Engineer: The target is HNS binding protein: MAITKRFKVSFEMTVKVDSETEVMIQERILDLARSVRDGESVSAQDKELLVQALTHGADGVVAFAVKQGIRNEIREMGSEHHGEGIKFSPATIREVK

The starting antibody Fv, with heavy (H:) and light (L:) chains each numbered sequentially, is: VH: QVQLQQPGTDLVKPGASVKLSCKASGYLAYLLLMHWVKQRPGQGLEWIGNIYPSSGKTNQNEKFKNKATLTVDKSSSTAYMHLSSLTSEDSAVYYCAIKLRNYLYWGQGTTLTVSS VL: DIVMTQSQKFMSTSVGDRVSVTCKASQNVGNDVAWYQQKPGQSPKALIYSASNRVSGVPDRFTGSGSGTDFTLTISDVQSEDLTEYFCEQTYTYPSTFGGGTKLEIK

Computed backbone of the complex, before any changes:
């Protein structure tokens, strides 16, 4: 008989985004805009990144890109331990103002 | 601070195929455009192509269109390069790299030896 | 394809000297040139981007100059660890192309 336990994990983190990283994000946005214009297949995550750039400018797109990157890392951590019976739900991330 | 992980060496026989890997680490790695470059002594550096890990979109040097196929595992930000119909001319160091601003940050490279 | 030419394959210099490595593009590439250092058995390390901008952490003795078709990497006060190979790259258009390299040697 297997036993399953569920936990809720919360913590704060600080992320500094340097100017080189901001440039990288902007270059990706321009490429995504071109891909959409040209009718190329674009993932849902990439579409949302573009929407954030168009609606919230550079500050909003940086915040979204950071949050999505952290969610991806948490998801990958869960996948690395799947054989150990560990499963993560999608992470909830809020900017603390 | 993105880090690139490549296997150090691979030895294969002529006529076979090989799949070289490049894993980008870092919480923003999913945004990065991954480049592949071939280095042989006497032939210098040759740009093979690039791929976005998040979408699989590629740009590729026509010289390598029938030799190299670029793919990606979207869930792990791991790029792959499949080299087919190997000959001694394919013996080289193969680098993956990421574009930062207007320059490349290089992985350690995989030394491929094609030998009978 | 844009050909990047480093006309000198080898250059002799001494510690403390000033040396300039040149690179010529077969057509106008604006400022879209990067310079790399490669030590034996290591992967390339970027020094300069967009012709004249130093990559973070690269010593001040490395400077880049030029635009259009003629580009120069200048190393002032050469150190012993600088006696290695240097490549230019044009990033203007695909396929990206590289110079053949210039090895700096002790005089």
């Amino acid at each position: 008989m297997a036993i399953t336990k569920r936990f809720k994990v919360s913590f704060e983190m600080t992320v500094k985004v340097d100017s080189e990283t901001e440039v990288m994000i902007q270059e990706r946005i321009l490429d995504l805009a071109r891909s959409v214009r040209d009718g190329e297949s674009v993932s849902a995550q990439d579409k949302e990144l573009l929407v954030q750039a168009l609606t919230h400018g550079a500050d909003g797109v940086v915040a979204f890109a950071v949050k999505q990157g952290i969610r991806n890392e948490i998801r990958e951590m869960g996948s690395e331990h799947h054989g150990e019976g560990i499963k993560f739900s999608p992470a909830t991330i809020r900017e603390v103002k | 601070q993105v880090q690139l992980q490549q296997p150090g060496t691979d030895l294969v026989k002529p006529g076979a195929s090989v799949k070289l890997s490049c894993k980008a680490s870092g919480y923003l790695a999913y945004l990065l455009l991954m480049h592949w470059v071939k280095q042989r002594p006497g032939q210098g550096l040759e740009w093979i192509g690039n791929i976005y890990p998040s979408s699989g979109k590629t740009n590729q040097n026509e010289k390598f269109k029938n030799k190299a196929t670029l793919t990606v595992d979207k869930s792990s930000s791991t790029a792959y390069m499949h080299l087919s119909s190997l000959t001694s001319e394919d013996s080289a160091v193969y680098y993956c790299a990421i574009k930062l601003r207007n320059y490349l940050y290089w992985g350690q490279g995989t030394t491929l030896t094609v030998s009978s | 394809d844009i050909v990047m030419t480093q006309s000198q394959k080898f250059m002799s210099t001494s510690v403390g000297d000033r040396v300039s490595v040149t690179c010529k593009a077969s057509q106008n590439v604006g400022n879209d040139v990067a310079w790399y250092q490669q030590k034996p058995g290591q992967s390339p390390k970027a020094l300069i981007y967009s012709a004249s901008n130093r990559v973070s952490g690269v010593p001040d003795r490395f400077t880049g100059s030029g635009s259009g078709t003629d580009f120069t990497l200048t190393i002032s006060d050469v150190q012993s660890e600088d006696l290695t190979e240097y490549f230019c790259e044009q990033t203007y258009t695909y396929p990206s192309t590289f110079g053949g390299g210039t090895k700096l040697e002790i005089k």

Analyst: All structures and effects on binding here are computed predictions, not measurements.

Engineer: The first trial makes H:G26N and H:L32I in CDR-H1. H:Gly26 grazes target Glu73, and H:Leu32 packs against target Met24. Determine whether predicted binding rises.

Analyst: No, it falls, and no reliable pose emerges. Losing glycine's flexibility or adding a branched side chain may distort the loop.

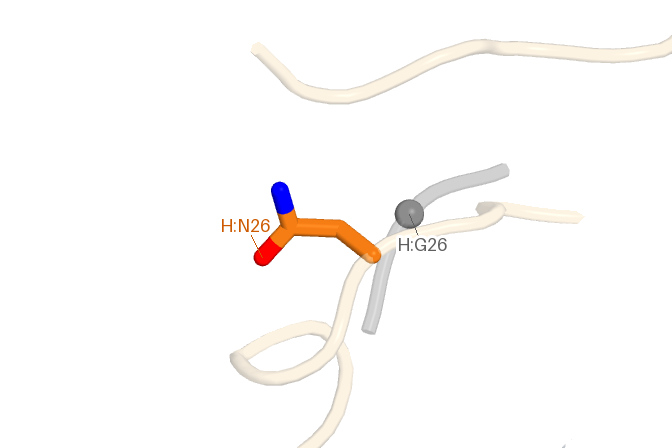
H:G26N, with no target residue near enough to draw; close-ups show old side chains gray, new ones orange and target residues blue. In every panel, a dashed line is a polar contact in that particular model; the text follows the consensus of the predictions, so the two can differ.

Engineer: Next come H:Y30V, H:L32R and H:K57Q. H:Tyr30 contacts target Gln45, Gln68 and Gly69 and hydrogen-bonds to Ala65's backbone. H:Leu32 meets target Met24, and H:Lys57 sits near the like-charged Arg34. Is this variant a stronger predicted binder than the running best?

Analyst: No, weaker, with an uncertain placement. Valine cannot make tyrosine's hydrogen bond, and arginine brings charge to a hydrophobic contact; either could contribute.

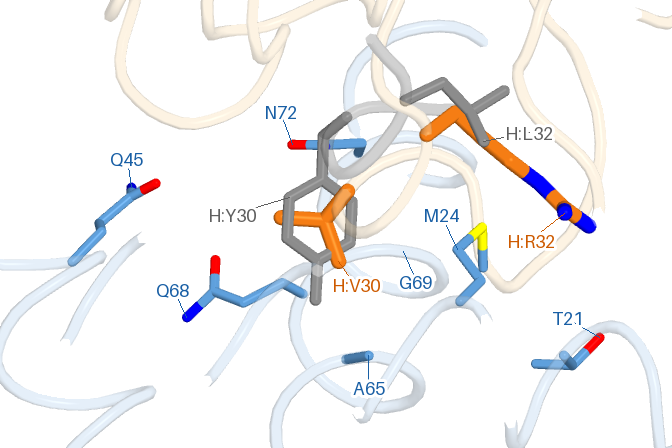
H:Y30V and H:L32R with target Met24, Gln45, Ala65 and Gln68.

Engineer: Would predicted binding be better or worse after H:A29G, H:Y30F and L:T91V? Of these, only H:Tyr30 steadily touches the target.

Analyst: Worse, apparently, and the pose is unsettled. Phenylalanine lacks the hydroxyl to bond with target Ala65, though the other substitutions may matter too.

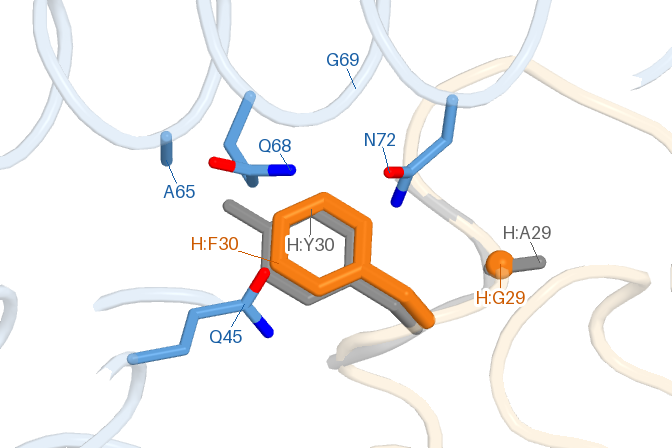
H:Y30F and H:A29G with target Gln45, Ala65, Gln68 and Gly69.

Engineer: H:Tyr27 lies against target Val15, Val66, Gly69 and Glu73. Determine whether predicted binding rises after H:Y27L.

Analyst: Yes, it rises, making this the running best. Leucine contacts target Val15, Gly69 and Ile70, a nonpolar patch that seems to suit a compact aliphatic group. Elsewhere, H:Arg101 gains a salt bridge to target Glu20, while H:Ser54 loses its hydrogen bond to Asp46.

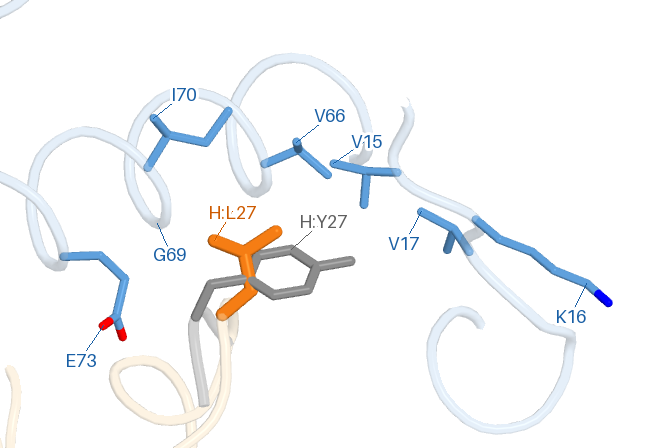
H:Y27L with target Val15, Val66, Gly69, Ile70 and Glu73.

Engineer: Now take H:L28F, H:Y30W and H:K57F. At this stage H:Leu28 touches target Ala65 and Val66, H:Tyr30 bonds to Ala65 and contacts Gln68 and Gly69, and H:Lys57 pairs with Glu40. Is this variant predicted to bind more strongly?

Analyst: Yes, and all three carry forward. H:Phe28 additionally reaches target Thr21, Met24 and Ile25, bridging two helices. H:Trp30 keeps the Ala65 bond, and H:Phe57 rests on Glu40. New polar links join H:Lys23 to target Glu80, H:Tyr52 to Arg34 and H:Ser54 to Ser43. Fuller hydrophobic packing probably helps, but no single substitution can be credited.

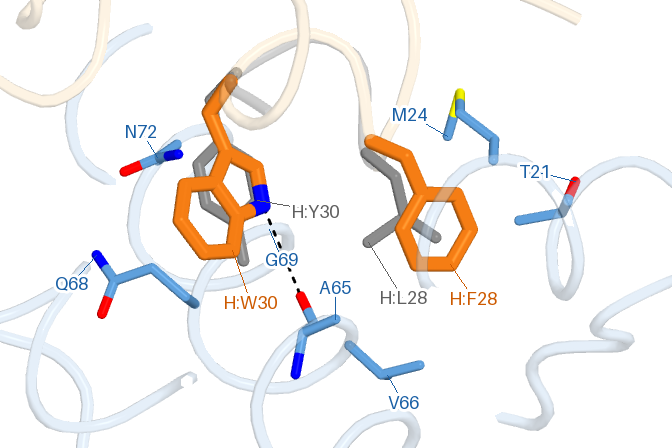
H:Y30W and H:L28F with target Thr21, Met24, Ala65, Val66 and Gln68.

Engineer: H:Asn102, in CDR-H3, has no stable target contact. Would predicted binding be better or worse after H:N102R?

Analyst: Worse. Arginine only brushes target Glu27, and the bond from H:Ser54 to target Ser43 disappears. The added charge seems to find no firm partner.

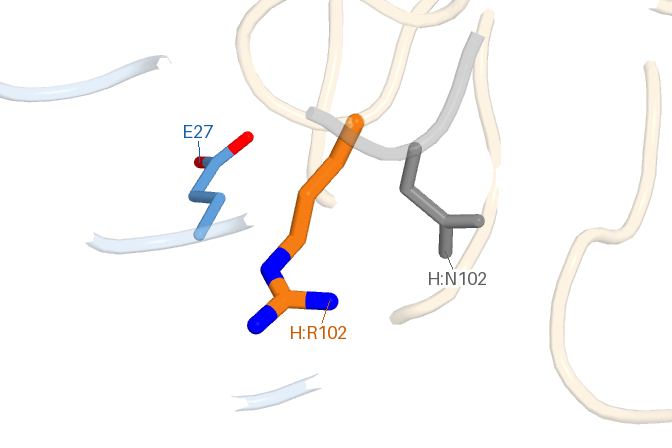
H:N102R with target Glu27.

Engineer: H:Leu31, in CDR-H1, packs against target Arg28 and hydrogen-bonds to it through the backbone. Determine whether predicted binding rises after H:L31I.

Analyst: No, it falls sharply. Isoleucine keeps the bond but packs against target Ile25 instead. H:Leu100 gains target Met24, while H:Tyr52 loses Arg34 and H:Ser55 loses Val42. Branching nearer the backbone may shift the fit enough to disturb CDR-H2.

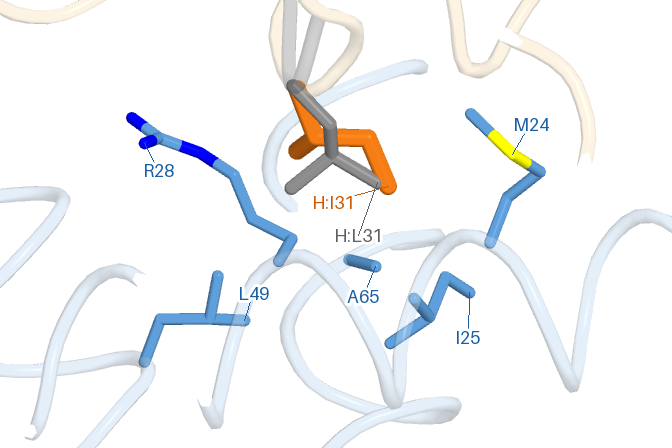
H:L31I with target Met24, Ile25, Arg28 and Leu49.

Engineer: H:Leu27 sits on target Val15, Gly69 and Ile70. Is the H:L27Q variant a stronger predicted binder than the running best?

Analyst: No, much weaker, with no dependable pose. Glutamine is similar in size, so its polar amide is the likely problem on this nonpolar patch.

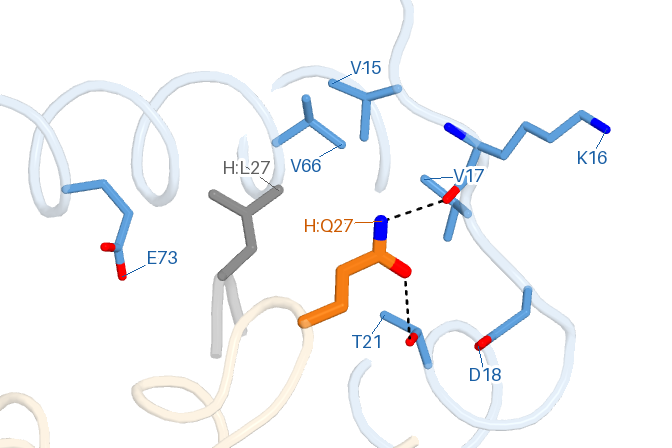
H:L27Q with target Val15, Val17, Val66 and Glu73.

Engineer: Would predicted binding be better or worse after H:P53L in CDR-H2 and L:T93S in CDR-L3? Neither original residue holds a target contact.

Analyst: Better, and both join the running best. The new residues make no steady contact either, while H:Lys23 loses target Glu80 and H:Leu32 loses Met24. The contacts don't explain the gain; removing proline might let CDR-H2 settle differently.

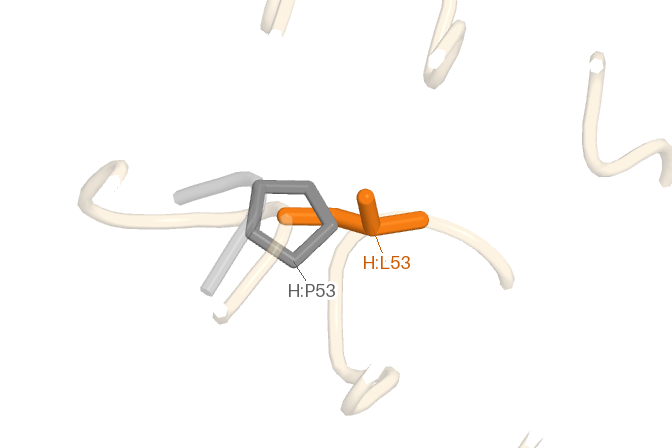
H:P53L, with no target residue near enough to draw.

Engineer: Consider H:W30F, H:Y52L and H:F57K. H:Trp30 bonds to target Ala65 and contacts it along with Gln45, Leu49, Phe64 and Gln68. H:Tyr52 packs on target Arg28 and Asp31 and bonds to Asp31 and Arg34. H:Phe57 covers target Glu40 and Ser41. Determine whether predicted binding rises.

Analyst: No, it drops steeply, leaving no trustworthy pose. Side-chain hydrogen bonding goes at H:30 and H:52, and aromatic surface shrinks at all three sites, so the cost may be shared.

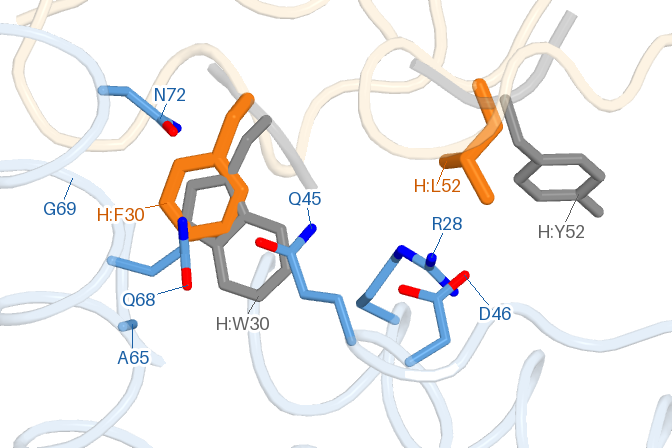
H:W30F and H:Y52L with target Arg28, Gln45, Ala65 and Gln68.

Engineer: H:Leu100 and L:Thr91, in the CDR3 loops, lack steady target contacts. Is the variant with H:L100F and L:T91S a stronger predicted binder?

Analyst: No, about equivalent, so the running best stays. H:Phe100 reaches target Glu20 and Met24, while L:Ser91 stays clear. Extra contact evidently need not bring a gain.

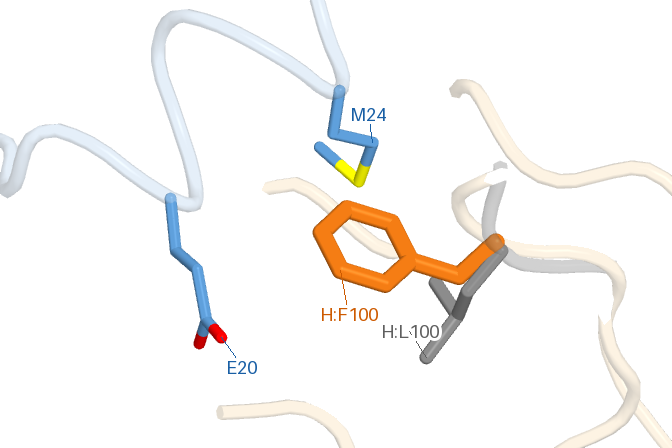
H:L100F with target Glu20 and Met24.

Engineer: Would predicted binding be better or worse after H:L100F, H:N102R and L:S96L together? None of the original residues consistently touches the target.

Analyst: Much worse. H:Phe100 just skims target Met24, and the other two make no lasting contact. H:N102R was unfavorable alone, but the contacts don't account for a drop this large.

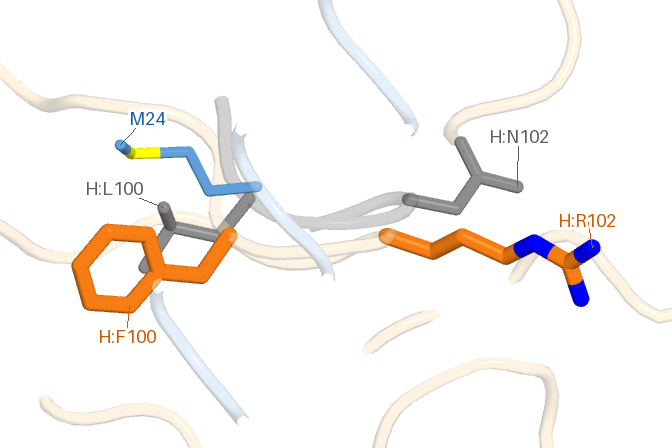
H:L100F and H:N102R with target Met24.

Engineer: H:Leu31 now packs against target Met24 and Arg28, retaining its backbone bond to Arg28. Determine whether predicted binding rises after H:L31Y.

Analyst: No, it falls a long way, and the pose becomes unreliable. Since isoleucine also fares badly, the site probably demands leucine's shape, with tyrosine too bulky.

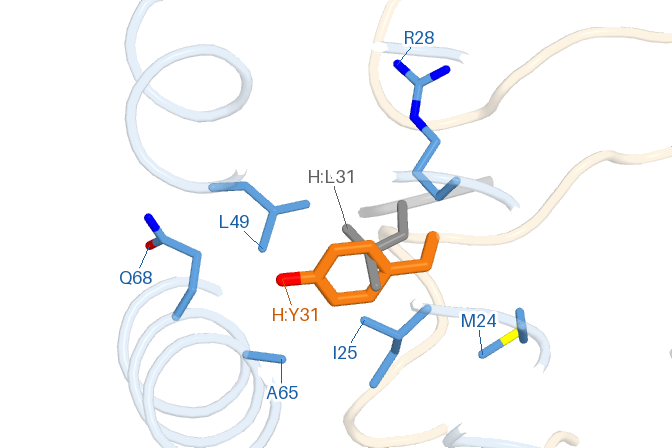
H:L31Y with target Met24, Ile25, Arg28 and Leu49.

Engineer: H:Arg101 forms a salt bridge with target Glu20 and a backbone hydrogen bond with Glu27. Is the H:R101W variant a stronger predicted binder?

Analyst: No, far weaker. Tryptophan loses both interactions and rests on target Val23. That hydrophobic contact seems a poor exchange for charge pairing on this acidic helix face.

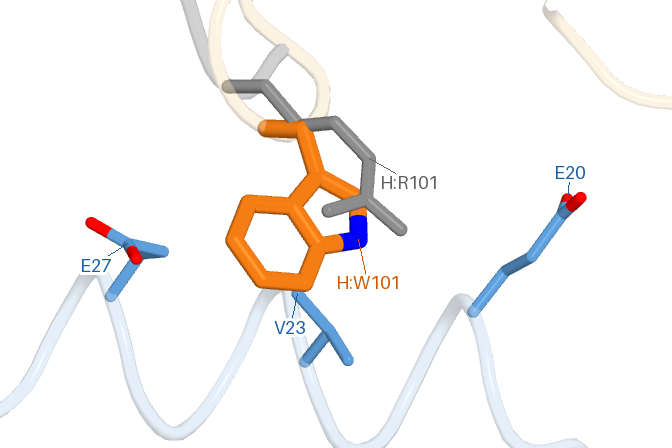
H:R101W with target Glu20, Val23 and Glu27.

Engineer: Would predicted binding be better or worse after H:L31S and H:S54D? H:Leu31 sits against target Met24 and Arg28, while H:Ser54 bonds to Arg28, Asp46 and, through the backbone, Ser43.

Analyst: Considerably worse, without a convincing pose. Serine gives up leucine's packing, and aspartate may repel target Asp46. Their effects cannot be separated.

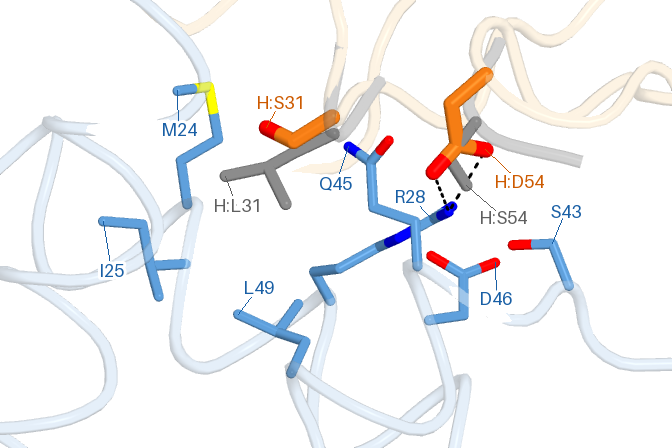
H:S54D and H:L31S with target Met24, Arg28, Ser43 and Asp46.

Engineer: H:Thr58, H:Asn102 and L:Ser96 make no regular target contact. Determine whether predicted binding rises after H:T58L, H:N102R and L:S96L.

Analyst: No, it falls. None of the replacements engages the target, so contacts offer no explanation, though every variant carrying H:N102R has fared worse.

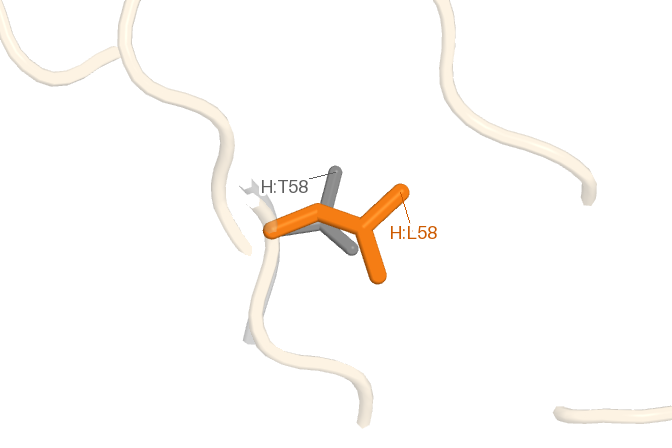
H:T58L, with no target residue near enough to draw.

Engineer: Which design is best overall?

Analyst: The one carrying H:Y27L, H:L28F, H:Y30W, H:P53L, H:K57F and L:T93S. It is predicted to bind far better than the start, with moderate confidence in its interface: VH: QVQLQQPGTDLVKPGASVKLSCKASGLFAWLLLMHWVKQRPGQGLEWIGNIYLSSGFTNQNEKFKNKATLTVDKSSSTAYMHLSSLTSEDSAVYYCAIKLRNYLYWGQGTTLTVSS VL: DIVMTQSQKFMSTSVGDRVSVTCKASQNVGNDVAWYQQKPGQSPKALIYSASNRVSGVPDRFTGSGSGTDFTLTISDVQSEDLTEYFCEQTYSYPSTFGGGTKLEIK

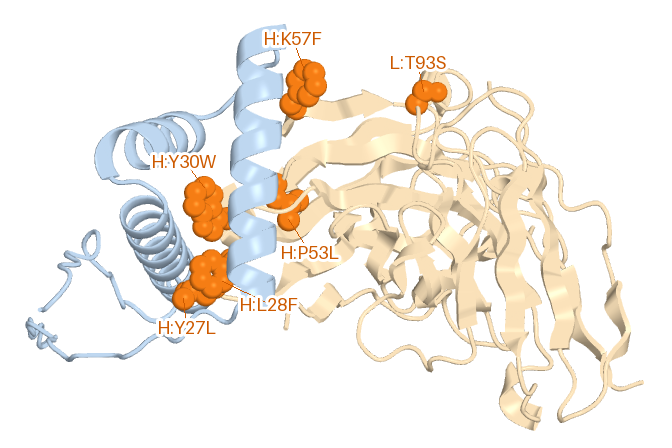
The final complex, with the target pale blue, the binder pale orange and side chains differing from the start as orange spheres.

Engineer: What does this target want from a binder?

Analyst: The predictions favor a heavy-chain interface centered on a hydrophobic CDR-H1. That means leucine at H:27 against target Val15, Val66 and Ile70, and leucine at H:31 against Met24 and Arg28. With less certainty, because they arrived together, they favor phenylalanine at H:28 between the helices, a hydrogen-bonding aromatic at H:30 beside target Ala65, and phenylalanine at H:57 over Glu40 and Ser41.

Around that core, they favor keeping polar partners: H:Arg101 for target Glu20, H:Tyr52 for Asp31 and Arg34, and H:Ser54 for Arg28 and Asp46. Framework H:Lys23 also pairs with target Glu76, though it is never varied. The predictions argue against glutamine at H:27, reshaping H:Leu31, trading the charge at H:101 for bulk, and adding arginine at H:102.